# Mutating a minibinder against a PqqD family protein

The starting design was an 83-residue minibinder with three helices and a long C-terminal loop. Its third helix and that loop lay against the target, a PqqD family protein from the TACK group.

Target sequence: MSKEFYRRACLKAQVKCLVEYHLKESCHLEGNILRDENTNNEYEFSDEAAIVLSFIVDSWMTPQGVVDLLKEEFVIDNEAELLKEIERFFESLVNEGLVEKR

Starting design: NRREYYEREARRYAAMLEQMLPRFKNPKHREKVRKALREAEAAKSSKERRRILQRAVLIFQYILRRGEREAKNGKSYISFGHQ

Backbone model:
């Protein structure tokens, strides 16, 4: 395996850890329901997803930062898997126009 | 205005947490809820108060709904899937 492949993989992973997410100002979370005031659409989330989403309501957060905060209250069996799931979740919300990234 | 919105939400979330307190069987969970209430009272803005309380409501409602099931070392499980 080439050093170039390793270097690209490490840079890619580092970039993903540095990406921060924030709920758009037009979106409001109430319990597990997200309402977008610009479209009048409502989105229902699982209880677990609503907890994760609550960390980016008023704060720019990396997915790793969310995992770290969840560990204060919860046992996490597989942190790497959870990290990937949170990344996919936030990216899906970016694609829906509900979340910003930077 | 925005400050009044955050203050109203913060009051509602605080009331929800206070209503939850007697439902907890685990004194560690009650302590954590009280800590969140104290942190919110010490917060310097209504936005920060709302943030602290909203997060706490979501977490502790979840813990109650799952019956305060202990996973390891007094902590609960969370199983994150898709929505």
């Amino acid at each position: 395996m080439s050093k170039e492949f390793y270097r690209r993989a490490c840079l890619k992973a580092q970039v993903k850890c540095l990406v921060e997410y924030h709920l758009k100002e037009s979106c409001h979370l109430e319990g597990n329901i997200l309402r977008d005031e610009n479209t009048n659409n409502e989105y229902e989330f699982s209880d677990e997803a609503a907890i994760v989403l609550s960390f980016i309501v008023d704060s720019w957060m990396t997915p790793q930062g969310v995992v770290d905060l969840l560990k204060e209250e919860f046992v996490i069996d597989n942190e790497a898997e959870l990290l990937k799931e949170i990344e996919r979740f936030f990216e899906s919300l970016v694609n829906e126009g509900l979340v910003e990234k930077r | 205005n925005r400050r009044e919105y955050y203050e109203r939400e913060a009051r509602r979330y605080a009331a929800m947490l206070e209503q939850m307190l007697p439902r907890f069987k685990n004194p560690k969970h009650r302590e954590k809820v009280r800590k969140a209430l104290r942190e919110a009272e010490a917060a310097k803005s209504s936005k920060e108060r709302r943030r602290i309380l909203q997060r706490a409501v979501l977490i502790f409602q979840y813990i109650l709904r799952r019956g305060e099931r202990e996973a390891k070392n007094g902590k609960s499980y969370i199983s994150f899937g898709h929505q």

All structures and binding outcomes described here were predicted by computation, not measured.

Along binder helix 3, Arg50 and Arg65 formed salt bridges with target Asp58 and Asp47, while Leu58, Ile59 and Tyr62 supplied packing. In the loop, Ser76 paired its backbone with target Val75, and Phe80 sat among target Glu48, Ala49, Val52, Leu82, Glu85, Ile86 and Phe89. Helix 1 passed near target Glu30.

Each mutant was built on and compared with the reference, the best design up to that point. Residues belong to the binder unless assigned to the target.

## 1. Ser76 to Ala

Relative to the reference, Ser76 to Ala left the predicted interaction about as strong. Alanine kept the backbone hydrogen bond to target Val75 and added one to target Glu73, suggesting that the serine hydroxyl was dispensable. The mutation was not kept.

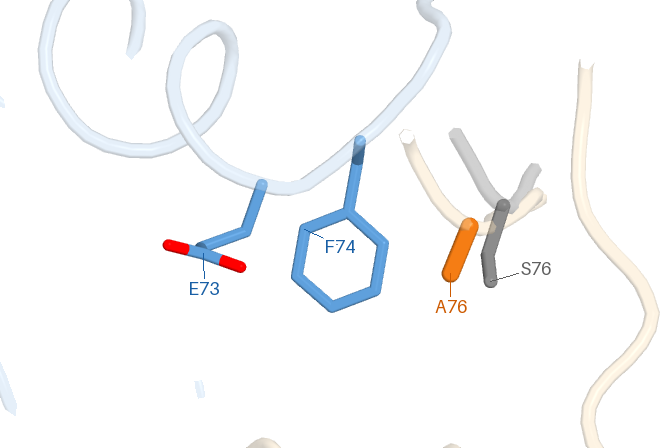
Ser76 to Ala, with the old side chain in gray, the new in orange, and target Glu73 and Phe74 in blue. In every panel, a dashed line is a polar contact in that particular model; the text follows the consensus of the predictions, so the two can differ.

## 2. Lys47 to His and Arg55 to Leu

The computed effect of Lys47 to His with Arg55 to Leu was strongly unfavorable. These helix 3 residues had rested against target Asp58 and Phe55, respectively. The mutant could not be placed reliably, so no new contacts explained the loss, and it was discarded.

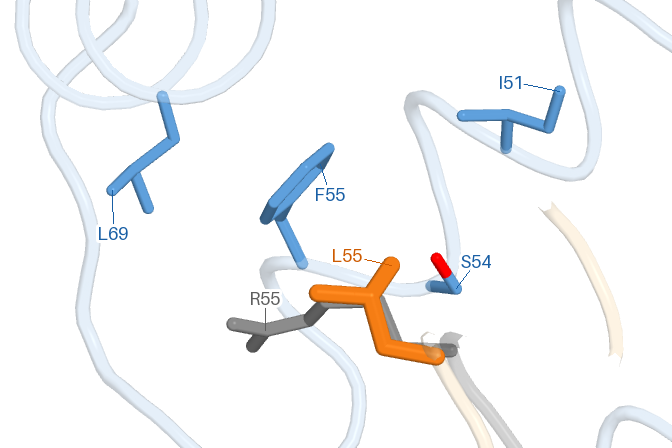
Arg55 to Leu, with target Ile51, Ser54, Phe55 and Leu69.

## 3. Lys47 to Tyr and Gly81 to Asn

The binder bearing Lys47 to Tyr and Gly81 to Asn was predicted to bind less well than the reference. Tyrosine retained lysine's packing and added hydrogen bonds to target Ser59 and the backbone of target Asp58. Position 81 still only grazed target Glu85. Losing a positive charge beside an aspartate may have outweighed the new bonds. Neither mutation was kept.

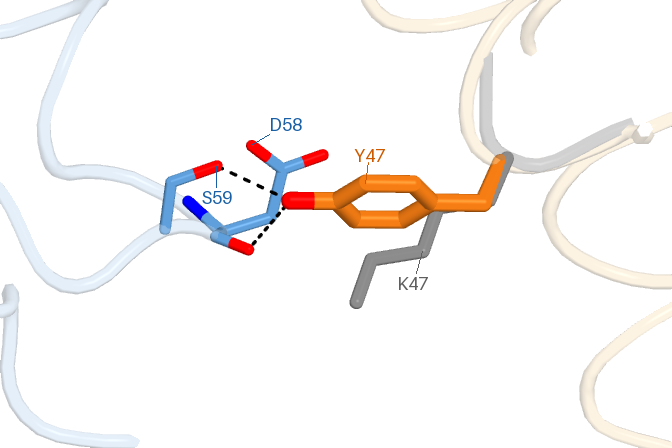
Lys47 to Tyr near target Asp58 and Ser59, with the old binder laid onto the new pose.

## 4. Glu9 to Asn

The binding prediction for Glu9 to Asn was essentially no change. Asparagine removed a like charge near target Glu30 but made no steady contact, and Tyr13 lost its hydrogen bond to that glutamate. The effects may have cancelled. The reference stood.

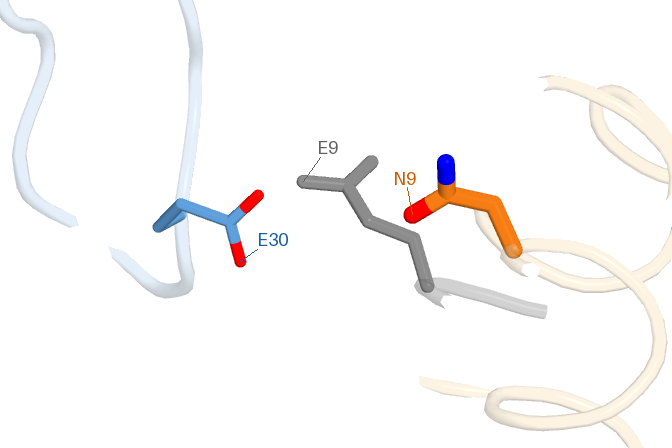
Glu9 to Asn, with target Glu30.

## 5. Gly81 to Asn and His82 to Gly

On this prediction, Gly81 to Asn with His82 to Gly would strengthen binding. Position 81 remained marginal, and Gly82 merely brushed target Glu85 and Phe89, where histidine had made no steady contact. Gln83, however, gained a backbone hydrogen bond with target Ser46, perhaps because a flexible glycine now preceded it. This double mutant became the reference.

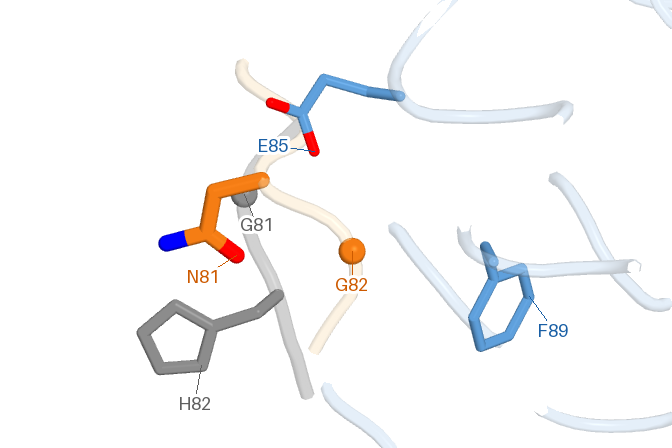
Gly81 to Asn and His82 to Gly, with target Glu85 and Phe89.

## 6. Arg55 to Tyr and Phe80 to Asp

Relative to the reference, Arg55 to Tyr with Phe80 to Asp made the modelled interaction much weaker. Tyr55 maintained contact with target Phe55, but Asp80 left the phenylalanine's pocket, the binder shifted, and Lys75 lost its contacts. The cost of burying a carboxylate among nonpolar residues is a likely cause, although the mutations were not separated. Both were dropped.

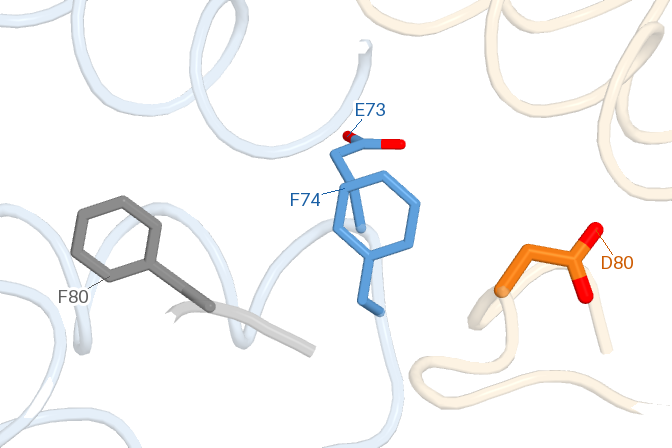
Phe80 to Asp near target Glu73 and Phe74, with the old binder laid onto the new pose.

## 7. Lys32 to Asp and Ser79 to Lys

The computed effect of Lys32 to Asp with Ser79 to Lys was roughly neutral. Position 32 exchanged a salt bridge with target Glu73 for a like-charge pairing, while position 79 still scarcely reached target Glu48. A new bridge from Lys47 to target Asp58 may have compensated. The reference was unchanged.

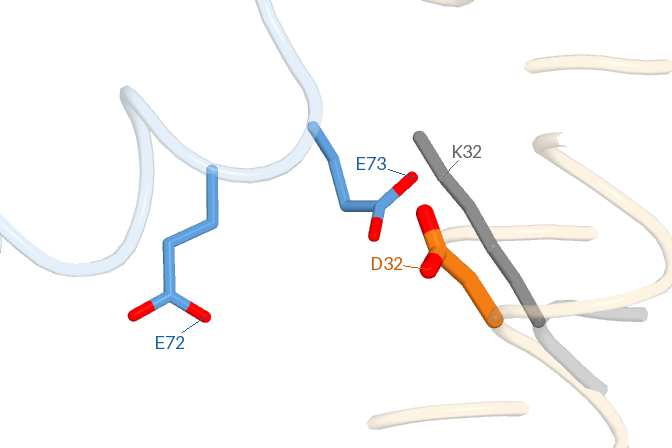
Lys32 to Asp, with target Glu72 and Glu73.

## 8. Phe80 to Ile

The binder bearing Phe80 to Ile was expected to hold the target less tightly. Isoleucine made no lasting contact, and Gln83 lost its backbone bond to target Ser46. A smaller, branched side chain probably fitted the pocket less well than the flat ring. Phenylalanine stayed.

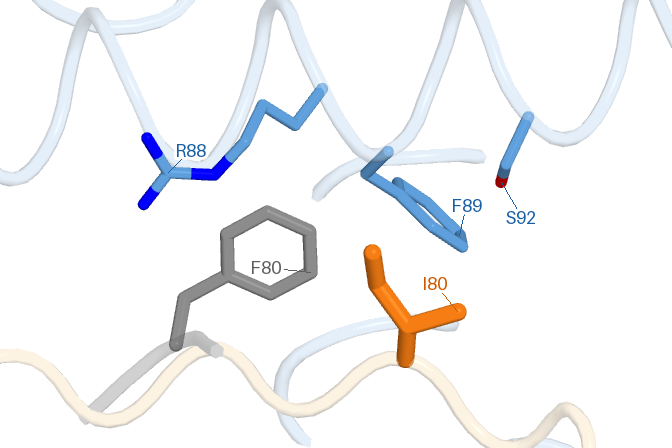
Phe80 to Ile near target Arg88, Phe89 and Ser92, with the old binder laid onto the new pose.

## 9. Ser76 to Val and Tyr77 to Glu

The binding prediction for Ser76 to Val with Tyr77 to Glu was a gain. Val76 kept only the backbone bond to target Val75, and position 77 traded packing on that residue for a like charge near target Asp77. However, Ile78 gained its own backbone bond to target Val75, and Ile63 reached target Phe74. Valine's preference for an extended backbone may have encouraged this strand-like pairing. Both mutations were carried forward.

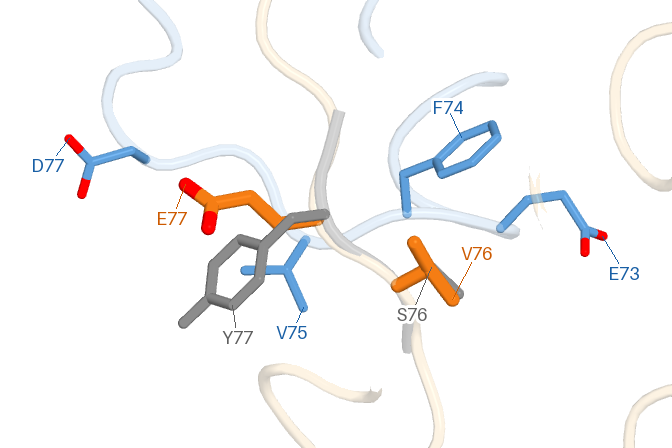
Ser76 to Val and Tyr77 to Glu, with target Glu73, Phe74, Val75 and Asp77.

## 10. Glu77 to Tyr and Gly82 to Pro

On this prediction, Glu77 to Tyr with Gly82 to Pro would make binding far weaker. Tyrosine removed the like charge and lay against target Val75 and Asp77, while proline packed against target Phe89. These contacts did not explain the loss, though proline may have strained the loop. The mutant was rejected.

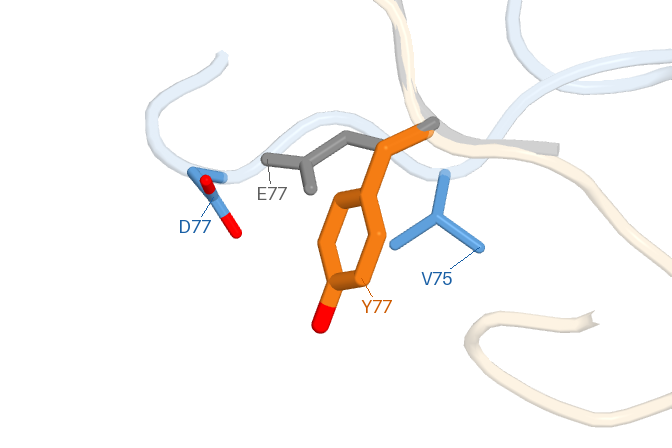
Glu77 to Tyr, with target Val75 and Asp77.

## 11. Ile59 to Leu and Ile78 to Tyr

Relative to the reference, Ile59 to Leu with Ile78 to Tyr greatly weakened the predicted interaction. Leu59 still touched target Phe74 but no longer target Glu73. Tyr78 kept isoleucine's contacts, reached target Leu70 and hydrogen-bonded to the backbone of target Glu48. The contacts offered no clear cause, although the larger ring may have crowded the site. Both isoleucines stayed.

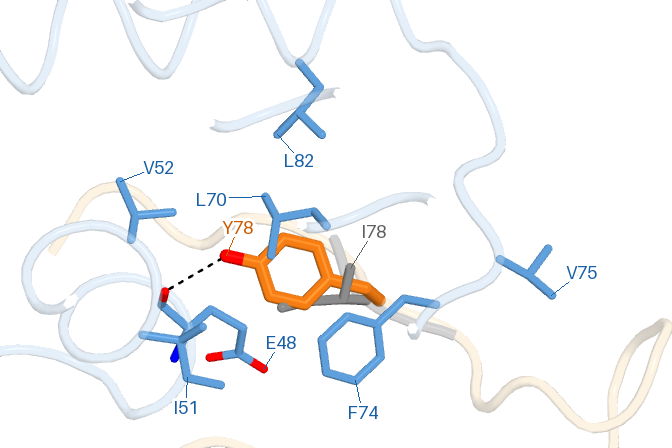
Ile78 to Tyr among target residues including Glu48, Leu70, Phe74 and Val75.

## 12. Leu58 to Ala and Phe80 to Val

The computed effect of Leu58 to Ala with Phe80 to Val was severely unfavorable. Leu58 had covered target Gly31 and Ala50, and Phe80 had filled its pocket. No dependable pose emerged, plausibly because two hydrophobic contacts shrank at once. The reference stood.

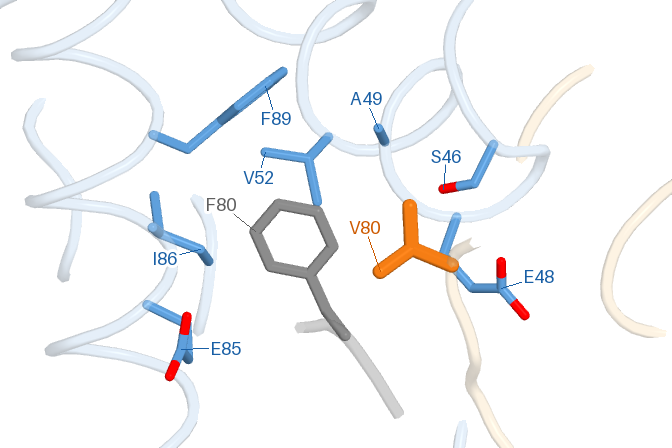
Phe80 to Val laid onto the earlier pose, among target residues including Ala49, Val52, Ile86 and Phe89.

## 13. Glu9 to Leu

The binder bearing Glu9 to Leu was predicted to bind better than the reference. Leucine removed the like charge near target Glu30 while hardly touching it. Tyr5 replaced Tyr13 as that glutamate's hydrogen-bond partner, and Arg2 and Lys47 gained salt bridges to target Glu37 and Asp58. Because asparagine had not helped in an earlier background, charge removal alone seemed insufficient, and leucine's greater helix preference may have mattered. This mutant became the reference.

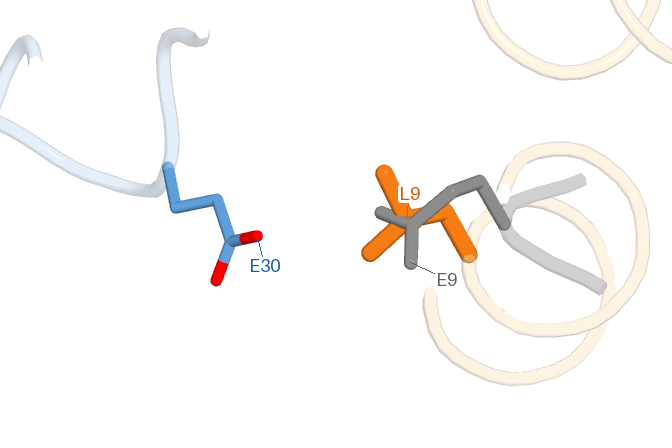
Glu9 to Leu, with target Glu30.

## 14. Leu58 to Ala and Tyr62 to Arg

The binding prediction for Leu58 to Ala with Tyr62 to Arg was a large loss. Ala58 touched target Ile51 instead of target Gly31 and Ala50. Arg62 formed a salt bridge with target Glu48 but gave up tyrosine's contact with target Phe74. Charge pairing apparently could not replace nonpolar packing, and neither mutation was kept.

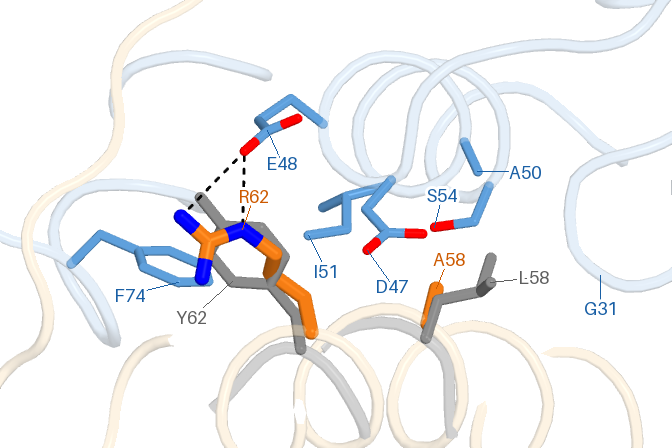
Leu58 to Ala and Tyr62 to Arg, among target residues including Gly31, Glu48, Ala50, Ile51 and Phe74.

## 15. Phe80 to Leu

On this prediction, Phe80 to Leu would weaken binding. Leucine stayed in the pocket but missed target Leu82 and Phe89, suggesting that hydrophobicity without the ring's reach was not enough. The mutation was dropped.

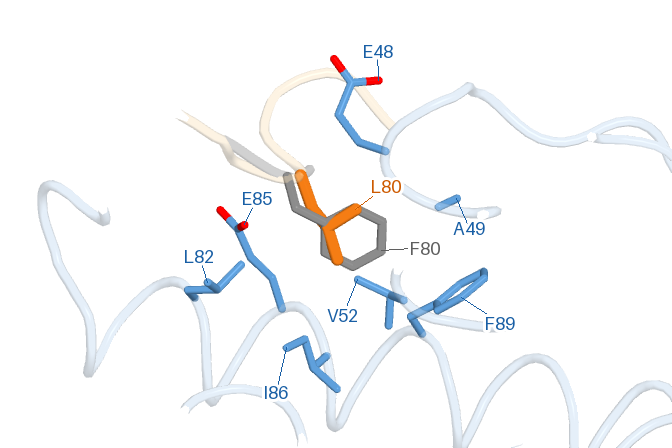
Phe80 to Leu, among target residues including Val52, Leu82 and Phe89.

## 16. Lys72 to Arg and Phe80 to Met

Relative to the reference, Lys72 to Arg with Phe80 to Met made the modelled interaction weaker. Where lysine had grazed target Val75, arginine packed against it and bridged to target Asp77. Methionine lost contact with target Glu48, Glu85 and Ile86, perhaps for want of the ring's breadth. The reference was retained.

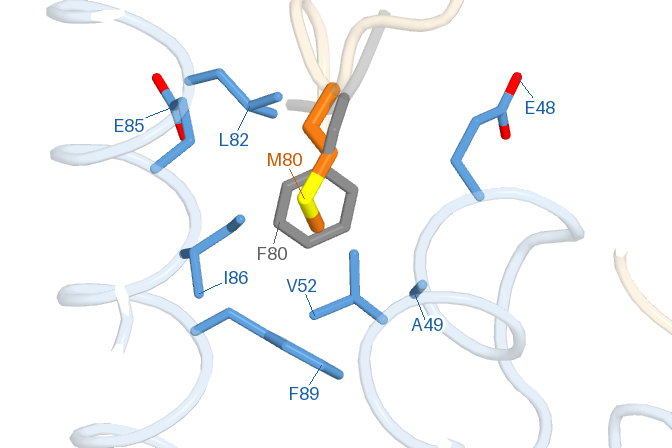
Phe80 to Met, among target residues including Glu48, Glu85 and Ile86.

## 17. Glu77 to Arg and Phe80 to Ile

The computed effect of Glu77 to Arg with Phe80 to Ile was unfavorable. Arginine turned the like-charge pairing with target Asp77 into a salt bridge. Isoleucine entered the pocket this time but missed target Ala49 and Phe89. Its predicted cost alone in mutant 8 made it the likelier cause. Neither mutation was kept.

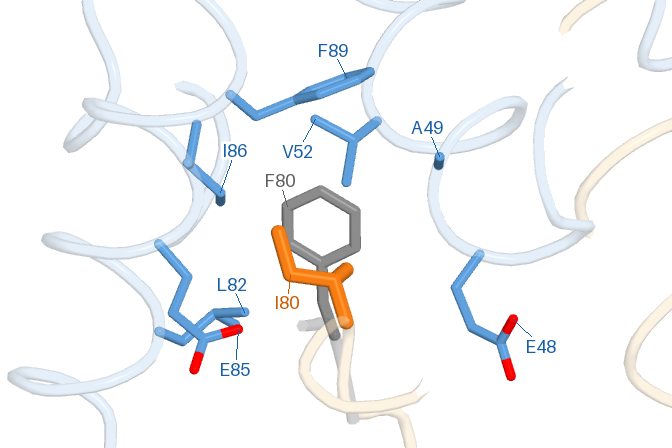
Phe80 to Ile, among target residues including Ala49, Val52 and Phe89.

## The final design and what the target favors

The best design was mutant 13, predicted to bind far better than the start and with a confidently modelled interface. It carried Glu9 to Leu, Ser76 to Val, Tyr77 to Glu, Gly81 to Asn and His82 to Gly.

Final design: NRREYYERLARRYAAMLEQMLPRFKNPKHREKVRKALREAEAAKSSKERRRILQRAVLIFQYILRRGEREAKNGKVEISFNGQ

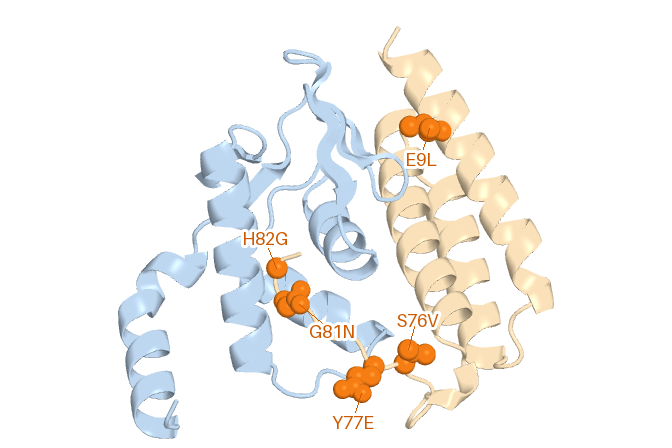
The final complex, with the target in pale blue, the binder in pale orange, and side chains that differ from the start as orange spheres.

The predictions most clearly favor phenylalanine at position 80, spanning the pocket lined by target Val52, Leu82, Ile86 and Phe89. On evidence from double mutants, they also favor aliphatic Leu58 over target Gly31 and Ala50, with Ile59, Ile78 and aromatic Tyr62 around target Phe74. The preferred loop pairs its backbone with target Val75 at positions 76 and 78 and carries Asn81 with Gly82. The preferred helices have leucine at position 9 and basic residues such as Arg12, Lys47, Arg50 and Arg65 facing the target's acidic side chains.

The predictions argue against smaller or charged residues at position 80 and, less certainly, against alanine at 58, tyrosine at 78 and proline at 82. They also disfavor giving up hydrophobic packing in return for an extra salt bridge.